# A nanobody and a bacterial acetyltransferase, side chain by side chain

The target is a bacterial acetyltransferase, or possibly one domain of it. Its site combines helices and loops, with aromatic and aliphatic side chains set among polar ones.

Target sequence: MFLLHRPTQVLVEILELSDLFDPFKAEVLGRSHAGEELQDPALFPKAEMRFPSEESLPICWLDGHYREHLHLGQSRMAVS

Starting nanobody: QVQLQESGGGLVQAGGSLRLSCAASGFTGSLEVAGWYRQAPGKEREFVAAILNTGLLGYADSVKGRFTISRDNAKNTVYLQMNSLKPEDTAVYYCAALFFRSGRYTTYWGQGTQVTVSS

Here is the predicted structure of the unmutated complex.
């Protein structure tokens, strides 16, 4: 799975998916895909990650206390 | 309107097995990520397992080797096979699904299904 690291604007390959989905893990192990060189794995703050479309990650990956309602009204529990 | 319906919860003795199902309905688009979270009384909601549309899997350390997540893309259904159940697995299990449609991601949740493991 590839996510965008917003501060650097590089794509990051997620190497440990359980860290991504766990709201109590603040960082995720990934590998930057920049240039042709093999990058070493590094920890990336999940709060700095976005989808490649630049959309925010689901809050349930970031905050274990958050209700599933999205601010844009696109979640199933939002007013239709 | 997308709806997720969990089923398969119940009471089971320690060492036993249960299979949870999460059926998605009322949607257009593709199911990109589906998974399970659980919450025990007085505890925070925790990640259990997830499966991507690519077949890549993620498991919490506490369930690795005991739980198996799978999906049926034709039915838009996600399964959680829970083996070797322990009392600490007692919780309400919530299905979560990330859909991609027209360039946008949307997360949906089920209402939860109770799993109780007696010692």
């Amino acid at each position: 799975m590839f996510l965008l690291h917003r501060p650097t604007q590089v794509l990051v390959e997620i190497l440990e998916l359980s860290d991504l989905f766990d709201p109590f893990k603040a960082e995720v192990l990934g590998r930057s895909h920049a240039g042709e060189e093999l990058q070493d794995p590094a920890l990336f703050p999940k709060a700095e990650m976005r989808f490649p479309s630049e959309e925010s990650l689901p809050i349930c990956w970031l905050d274990g206390h958050y209700r599933e309602h999205l601010h844009l009204g696109q979640s199933r529990m939002a007013v239709s | 309107q997308v709806q997720l319906q969990e089923s398969g919860g119940g009471l089971v003795q320690a060492g036993g097995s249960l299979r949870l199902s999460c059926a998605a309905s009322g949607f257009t688009g593709s199911l990109e990520v589906a998974g399970w979270y659980r919450q025990a009384p007085g505890k925070e909601r925790e990640f259990v397992a997830a499966i991507l549309n690519t077949g890549l899997l993620g498991y919490a350390d506490s369930v690795k080797g005991r739980f198996t997540i799978s999906r049926d893309n034709a039915k838009n259904t996600v399964y959680l096979q829970m083996n070797s159940l322990k009392p600490e697995d007692t919780a309400v299990y919530y299905c979560a699904a990330l859909f991609f449609r027209s360039g946008r991601y949307t997360t949906y949740w089920g209402q939860g299904t109770q799993v109780t493991v007696s010692s």

Numbering is sequential along each chain and follows no antibody scheme. Every statement about binding here comes from scoring predicted structures, with nothing measured.

At the start, the binder's Val33, Phe47, Ala50 and Leu52 gather around target Phe21. From CDR3, the third binding loop, Leu98 and Tyr105 meet target Phe51. Each variant is made from and compared with the baseline, the best design so far.

## CDR2 and the surface around target Leu17

The first variant changes the binder's leucine 52 to phenylalanine, and predicted affinity decreases sharply. Leu52, in CDR2, rests against target Met1, Leu17 and Phe21. With phenylalanine there, the complex cannot be modelled reliably. The rigid ring may be too bulky for this corner, and leucine stays.

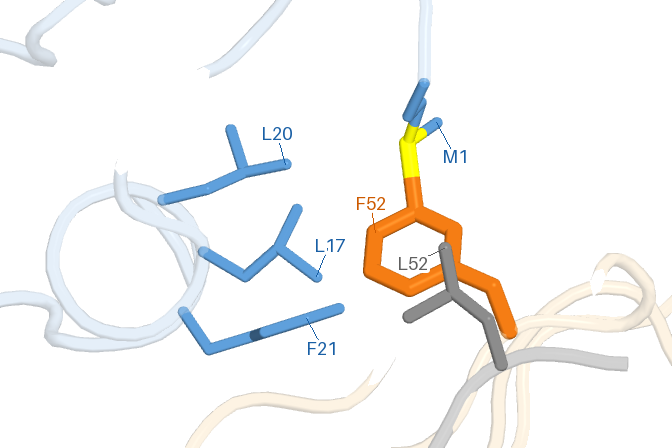
Leucine 52 to phenylalanine, with the old side chain gray, the new one orange, and target Met1, Leu17, Leu20 and Phe21 blue. The close-ups each come from a single predicted structure, whose polar contacts are dashed; the text counts only contacts that most of the models share.

Changing leucine 52 to aspartate brings a large increase in predicted affinity. Asp52 gives up target Phe21, keeps Leu17 and hydrogen bonds to the backbone of Met1, suggesting that this corner rewards a polar partner. The binder also shifts: its Val33 gains target Met1 and Leu17, its Tyr37 settles against Phe21, and its Leu98 leaves Trp61. This becomes the baseline.

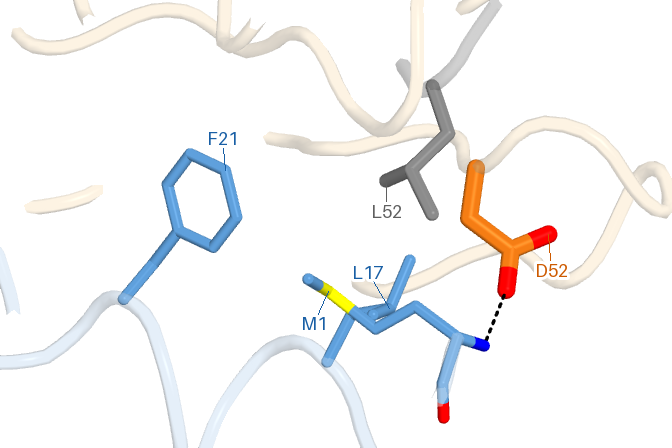
Leucine 52 to aspartate, beside target Met1, Leu17 and Phe21.

The next variant pairs leucine 57 to threonine with threonine 106 to tyrosine, and predicted affinity holds about level. In CDR2, Leu57 only grazes target Glu16 and Leu17, and threonine grazes Leu17 alone. Position 106, in CDR3, finds no lasting partner with either side chain. Neither change is kept.

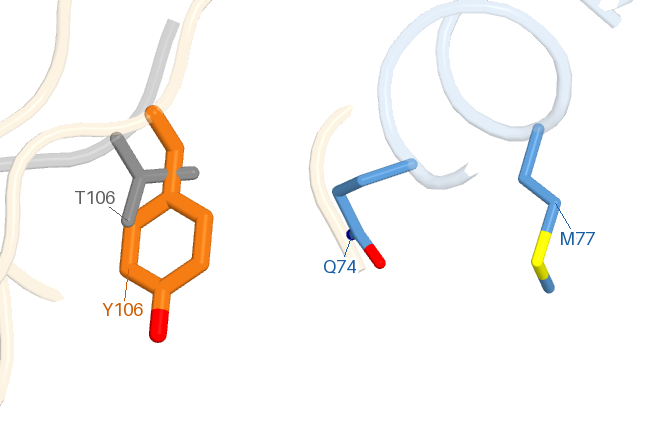
Threonine 106 to tyrosine, with target Gln74 and Met77.

With glycine 58 changed to valine, predicted affinity decreases steeply. This CDR2 glycine lies at the edge of contact with target Glu16, Leu17 and Ser18, and the valine variant has no dependable placement. A branched side chain plausibly blocks the close approach that glycine allows, so Gly58 remains.

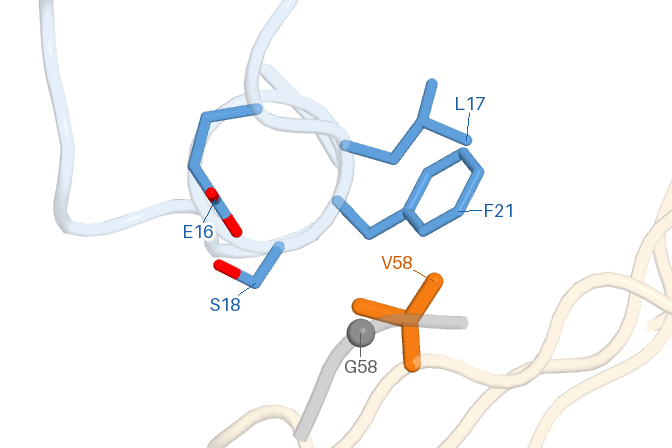
Glycine 58 to valine, near target Glu16, Leu17, Ser18 and Phe21.

## The loops facing target Met1, Phe21 and Phe51

In CDR1, changing valine 33 to alanine increases predicted affinity. Valine touches target Met1, Leu17, Phe21 and Trp61, whereas alanine keeps only Phe21. Lost contacts do not explain a gain by themselves, but a methyl group may fit more comfortably in a crowded spot. Ala33 joins Asp52 in the baseline.

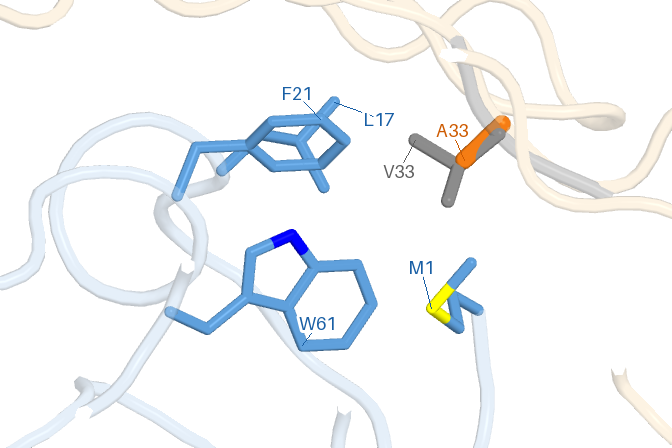
Valine 33 to alanine, among target Met1, Leu17, Phe21 and Trp61.

When aspartate 52 changes to asparagine, predicted affinity decreases. Asn52 still lies against target Leu17 but loses both the packing and the backbone hydrogen bond with Met1. The side chains are similar in shape, so charge may matter: aspartate could be drawn to the positive amino group at the start of the target chain. Asp52 stays.

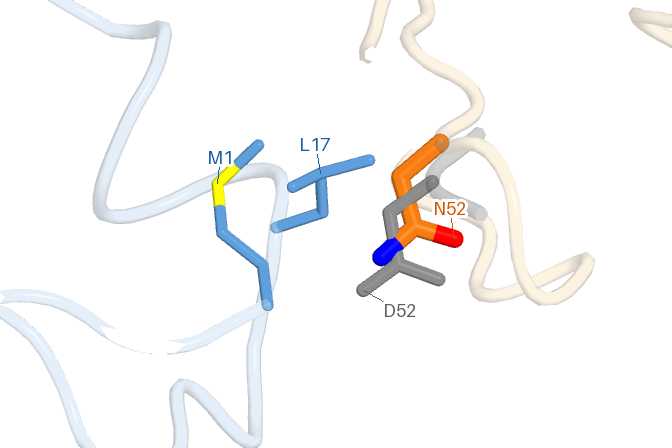
Aspartate 52 to asparagine, with target Met1 and Leu17.

Changing glycine 103 to leucine leaves predicted affinity essentially unchanged. This CDR3 position skims target Ser53 and Glu55 before and after. Those polar neighbors seem to offer a greasy side chain little, and the baseline keeps glycine.

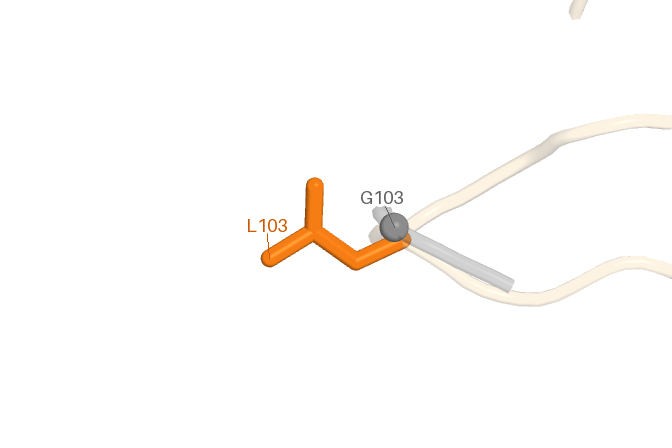
Glycine 103 to leucine, with no target residue near enough to draw.

Elsewhere in CDR3, leucine 98 to tyrosine decreases predicted affinity. Leu98 sits against target Phe51. Tyrosine trades that for Phe21, Pro58 and Trp61, including a hydrogen bond to Trp61, while the binder's Thr107 loses target Pro58. The larger ring apparently disturbs more than its new contacts repay, and it is not carried forward.

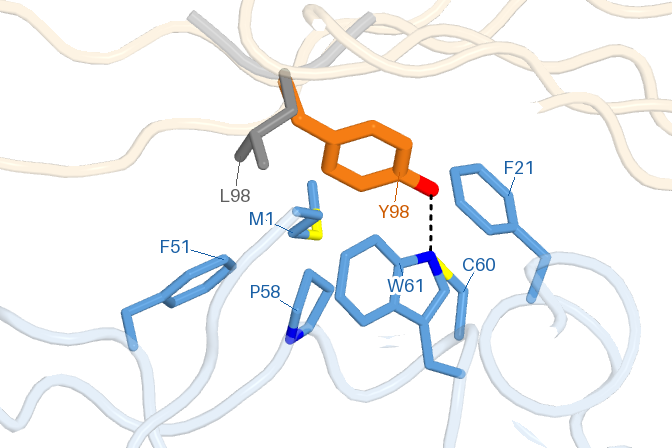
Leucine 98 to tyrosine, among target Phe21, Phe51, Pro58 and Trp61.

Glycine 103 to serine makes no appreciable difference to predicted affinity. Serine could in principle hydrogen bond to target Ser53 or Glu55, but like glycine it only brushes them. The position appears to tolerate both polar and nonpolar side chains, and the baseline stands.

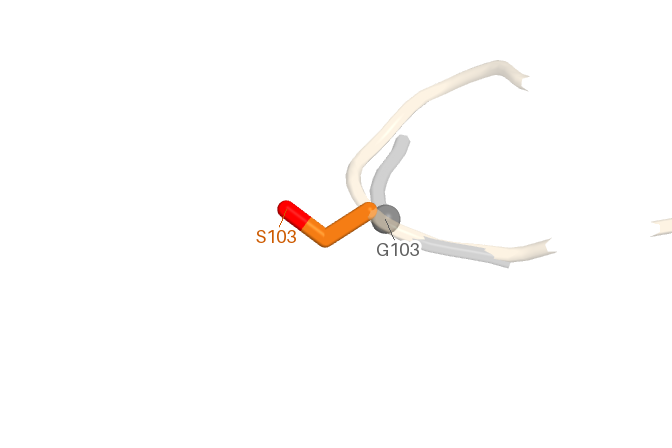
Glycine 103 to serine, with no target residue within drawing range.

Combining isoleucine 51 to proline with aspartate 52 to tyrosine produces a large decrease in predicted affinity. In the baseline, Ile51 hardly reaches target Leu17, while Asp52 bonds to target Met1. The variant yields no trustworthy bound structure. Proline could distort CDR2 and tyrosine could crowd the corner, but their effects cannot be separated. Both are dropped.

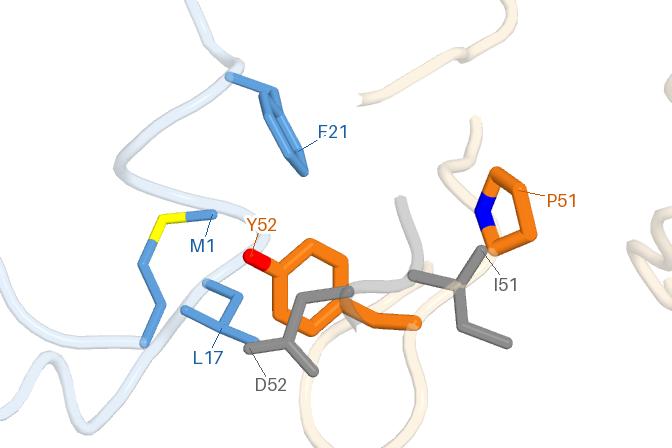
Isoleucine 51 to proline and aspartate 52 to tyrosine, near target Met1, Leu17 and Phe21.

Another variant changes alanine 33 to isoleucine and tyrosine 105 to alanine. Predicted affinity decreases greatly. Ile33 touches target Met1 as well as Phe21. Ala105 keeps target Phe51 and its own backbone hydrogen bond to Glu55, but loses the tyrosine's contacts with Pro52 and Ser53. The binder's Phe100 picks up target Phe51, and its Thr107 leaves Pro58. Crowding at 33, the missing ring at 105, or both could be responsible, and neither change is kept.

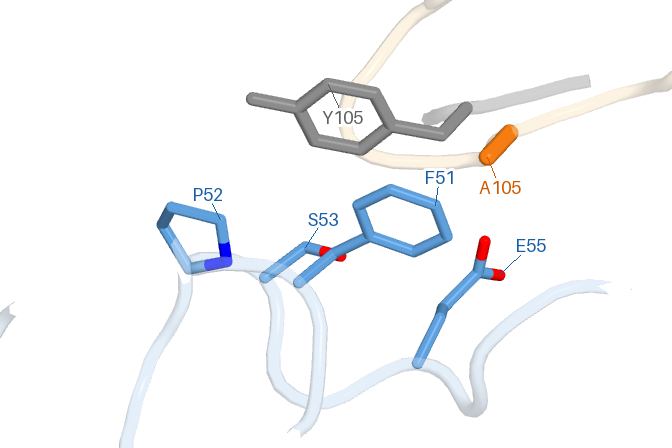
Tyrosine 105 to alanine, beside target Phe51, Pro52, Ser53 and Glu55.

Changing alanine 34 to proline decreases predicted affinity by a wide margin. Either residue makes only glancing contact with target Phe21, so the effect is probably indirect, with proline's constrained backbone reshaping this part of CDR1. The binder's Tyr37 loses its packing against target Phe21, and its Tyr105 loses Pro52 and Ser53. New contacts from Ala33 to target Trp61 and from Leu98 to target Pro58 do not appear to compensate. Ala34 stays.

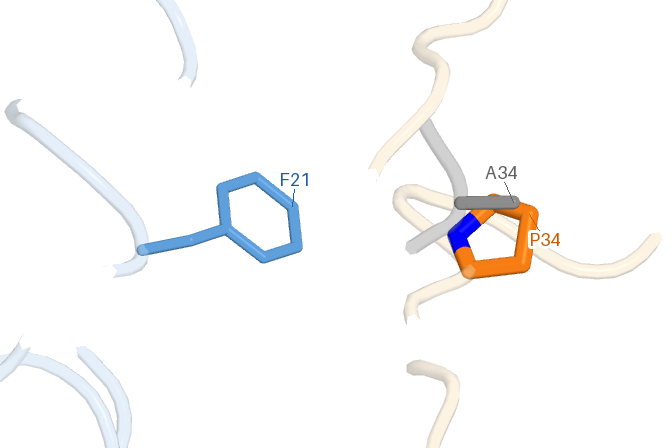
Alanine 34 to proline, next to target Phe21.

After a change of threonine 54 to isoleucine, predicted affinity is much the same. Both side chains sit on the fringe of target Met1, so making this CDR2 position more hydrophobic adds no real packing. Threonine is retained.

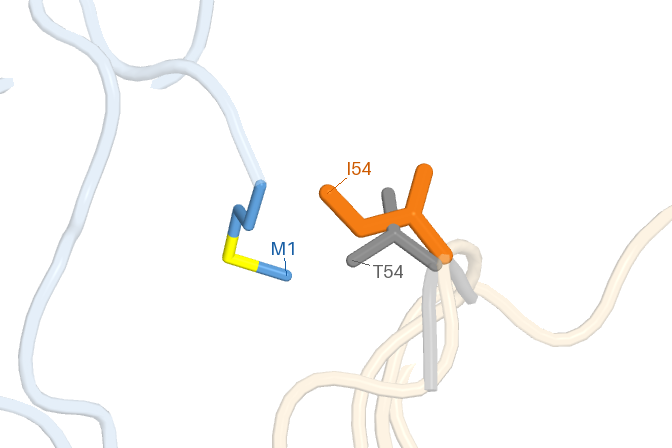
Threonine 54 to isoleucine, with target Met1.

Changing aspartate 52 to glycine decreases predicted affinity. The hydrogen bond and packing with target Met1 disappear, leaving just a faint contact with Leu17. This suggests that aspartate contributes an interaction of its own beyond taking up little room, and it remains in the baseline.

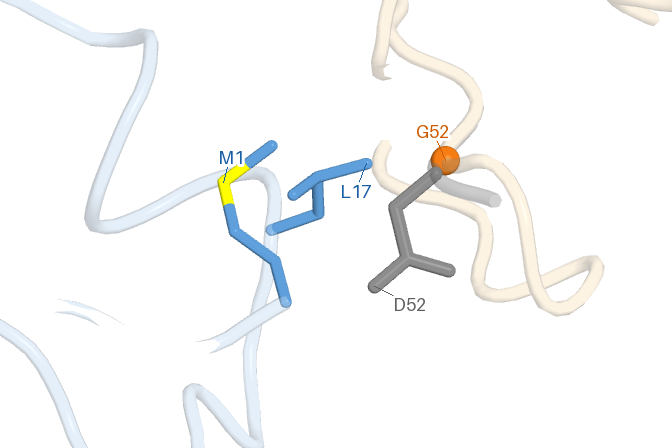
Aspartate 52 to glycine, beside target Met1 and Leu17.

Alanine 33 to arginine, together with aspartate 52 to leucine, decreases predicted affinity severely. The baseline has Ala33 against target Phe21 and Asp52 bonded to target Met1, but the variant's placement is too uncertain to read contacts from. A long, charged arginine may fit poorly in this hydrophobic spot, and leucine's side chain cannot hydrogen bond. The pair is set aside.

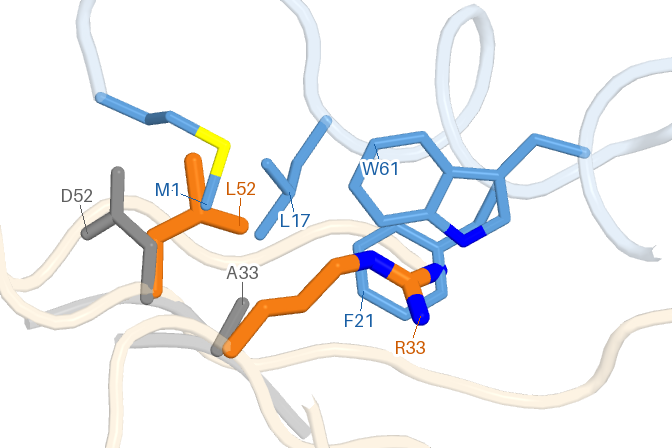
Alanine 33 to arginine and aspartate 52 to leucine, laid onto the baseline's pose with target Met1, Leu17, Phe21 and Trp61.

## CDR3 and the surface around target Pro58

Changing threonine 106 to asparagine and threonine 107 to phenylalanine increases predicted affinity. Thr107 meets only target Pro58, whereas Phe107 spreads across Pro58, Cys60, Trp61 and Ser75 and forms a backbone-to-backbone hydrogen bond with Ser75. Position 106 goes from having no consistent partner to brushing target Gln74. An aromatic ring covering this largely nonpolar patch is a plausible explanation, although neither change is tested alone. Both enter the baseline.

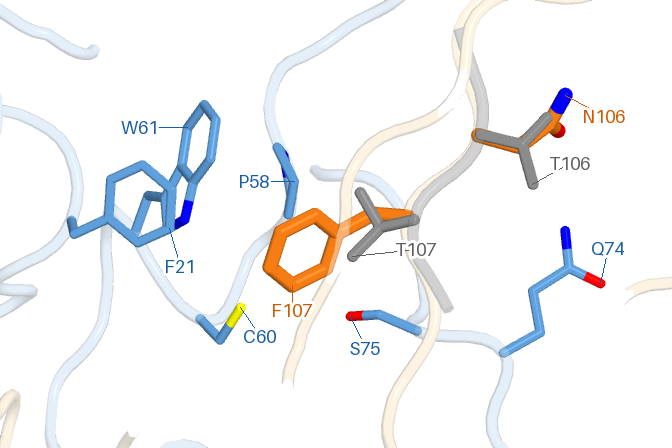
Threonine 106 to asparagine and threonine 107 to phenylalanine, with target Pro58, Cys60, Trp61, Gln74 and Ser75.

## CDR2 and CDR1 beside target Met1 and Phe21

On this baseline, aspartate 52 to leucine decreases predicted affinity. Leucine still contacts target Met1 and Leu17 but lacks the hydrogen bond to Met1's backbone. The binder's Arg104 gains a salt bridge with target Glu55, while its Leu56 loses Leu15 and its Tyr105 loses Pro52. Packing alone seems a poor substitute for the polar contact, so Asp52 stays.

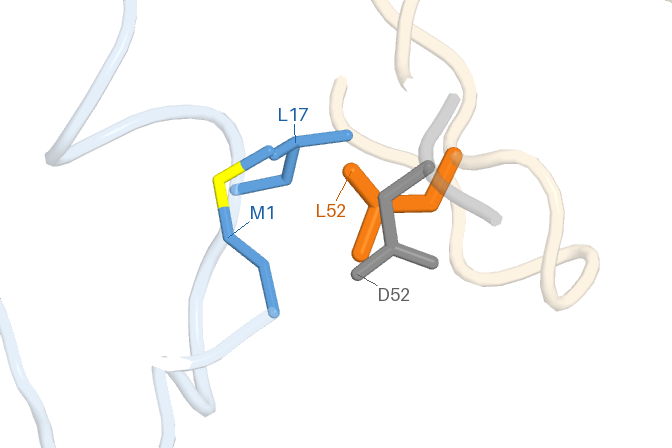
Aspartate 52 to leucine, with target Met1 and Leu17.

With glycine 35 changed to leucine in CDR1, predicted affinity stays roughly where it is. Leucine presses against target Phe21, which glycine scarcely reaches, and the binder's Leu98 gains target Met1 and Trp61. However, its Tyr37 loses packing against Phe21 and a hydrogen bond to Trp61. The gains and losses may cancel, and glycine is kept.

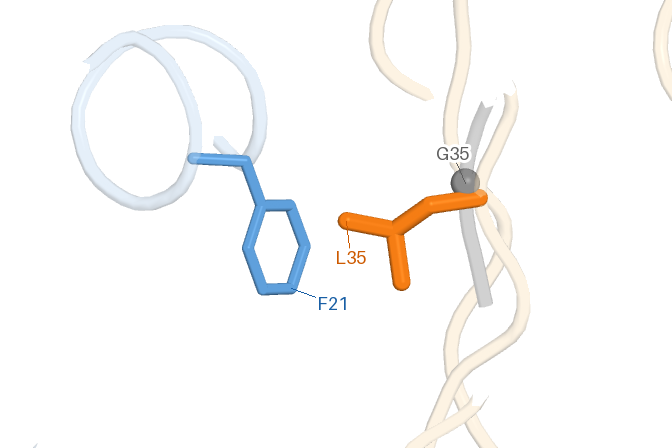
Glycine 35 to leucine, beside target Phe21.

## The whole interface

The best design carries valine 33 to alanine, leucine 52 to aspartate, threonine 106 to asparagine and threonine 107 to phenylalanine. Its predicted affinity is far above that of the start, and its interface is modelled with confidence.

Final nanobody: QVQLQESGGGLVQAGGSLRLSCAASGFTGSLEAAGWYRQAPGKEREFVAAIDNTGLLGYADSVKGRFTISRDNAKNTVYLQMNSLKPEDTAVYYCAALFFRSGRYNFYWGQGTQVTVSS

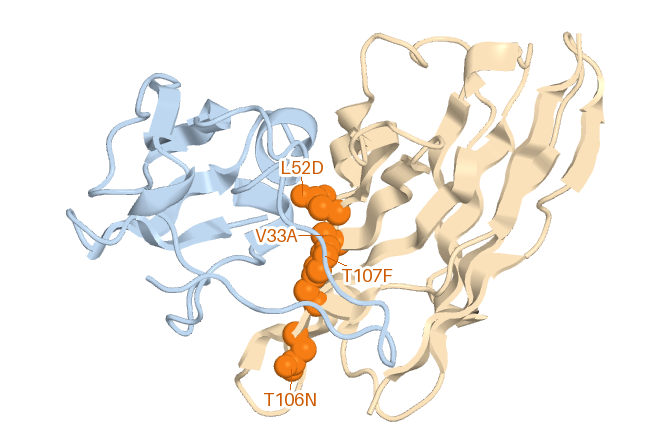
The final complex, with the target pale blue, the binder pale orange and side chains that differ from the start as orange spheres.

The predictions favor a close fit around target Phe21, supplied by small binder residues, Ala33 and Ala50, and the framework aromatics Tyr37 and Phe47. Beside target Met1 and Leu17, they favor aspartate at binder position 52, a short, charged hydrogen bond acceptor that outperforms leucine, asparagine and glycine.

In CDR3, the preferred arrangement puts Leu98 against target Phe51, Tyr105 along the target's Phe51 to Glu55 loop, and Phe107, accompanied by Asn106, over target Pro58, Cys60 and Trp61. Binder Phe107 and Trp109 also bond backbone to backbone with target Ser75 and Gly73, while binder Glu44 bonds to target His65. Positions 37, 44, 47, 50 and 109 are never varied, so their roles rest on modelled contacts alone.

Changes at the binder's peripheral positions 54, 57 and 103 make little predicted difference. The predictions argue against aromatic bulk at 52 or 98, valine in place of Gly58 and proline at 34. Proline at 51, isoleucine or arginine at 33, and alanine at 105 are also suspect, though seen only in paired changes. Overall, they favor a binder that stays compact where CDR1 and CDR2 approach the target, offers an acidic side chain to target Met1, and lays aromatic rings from positions 105 and 107 across the neighboring surface.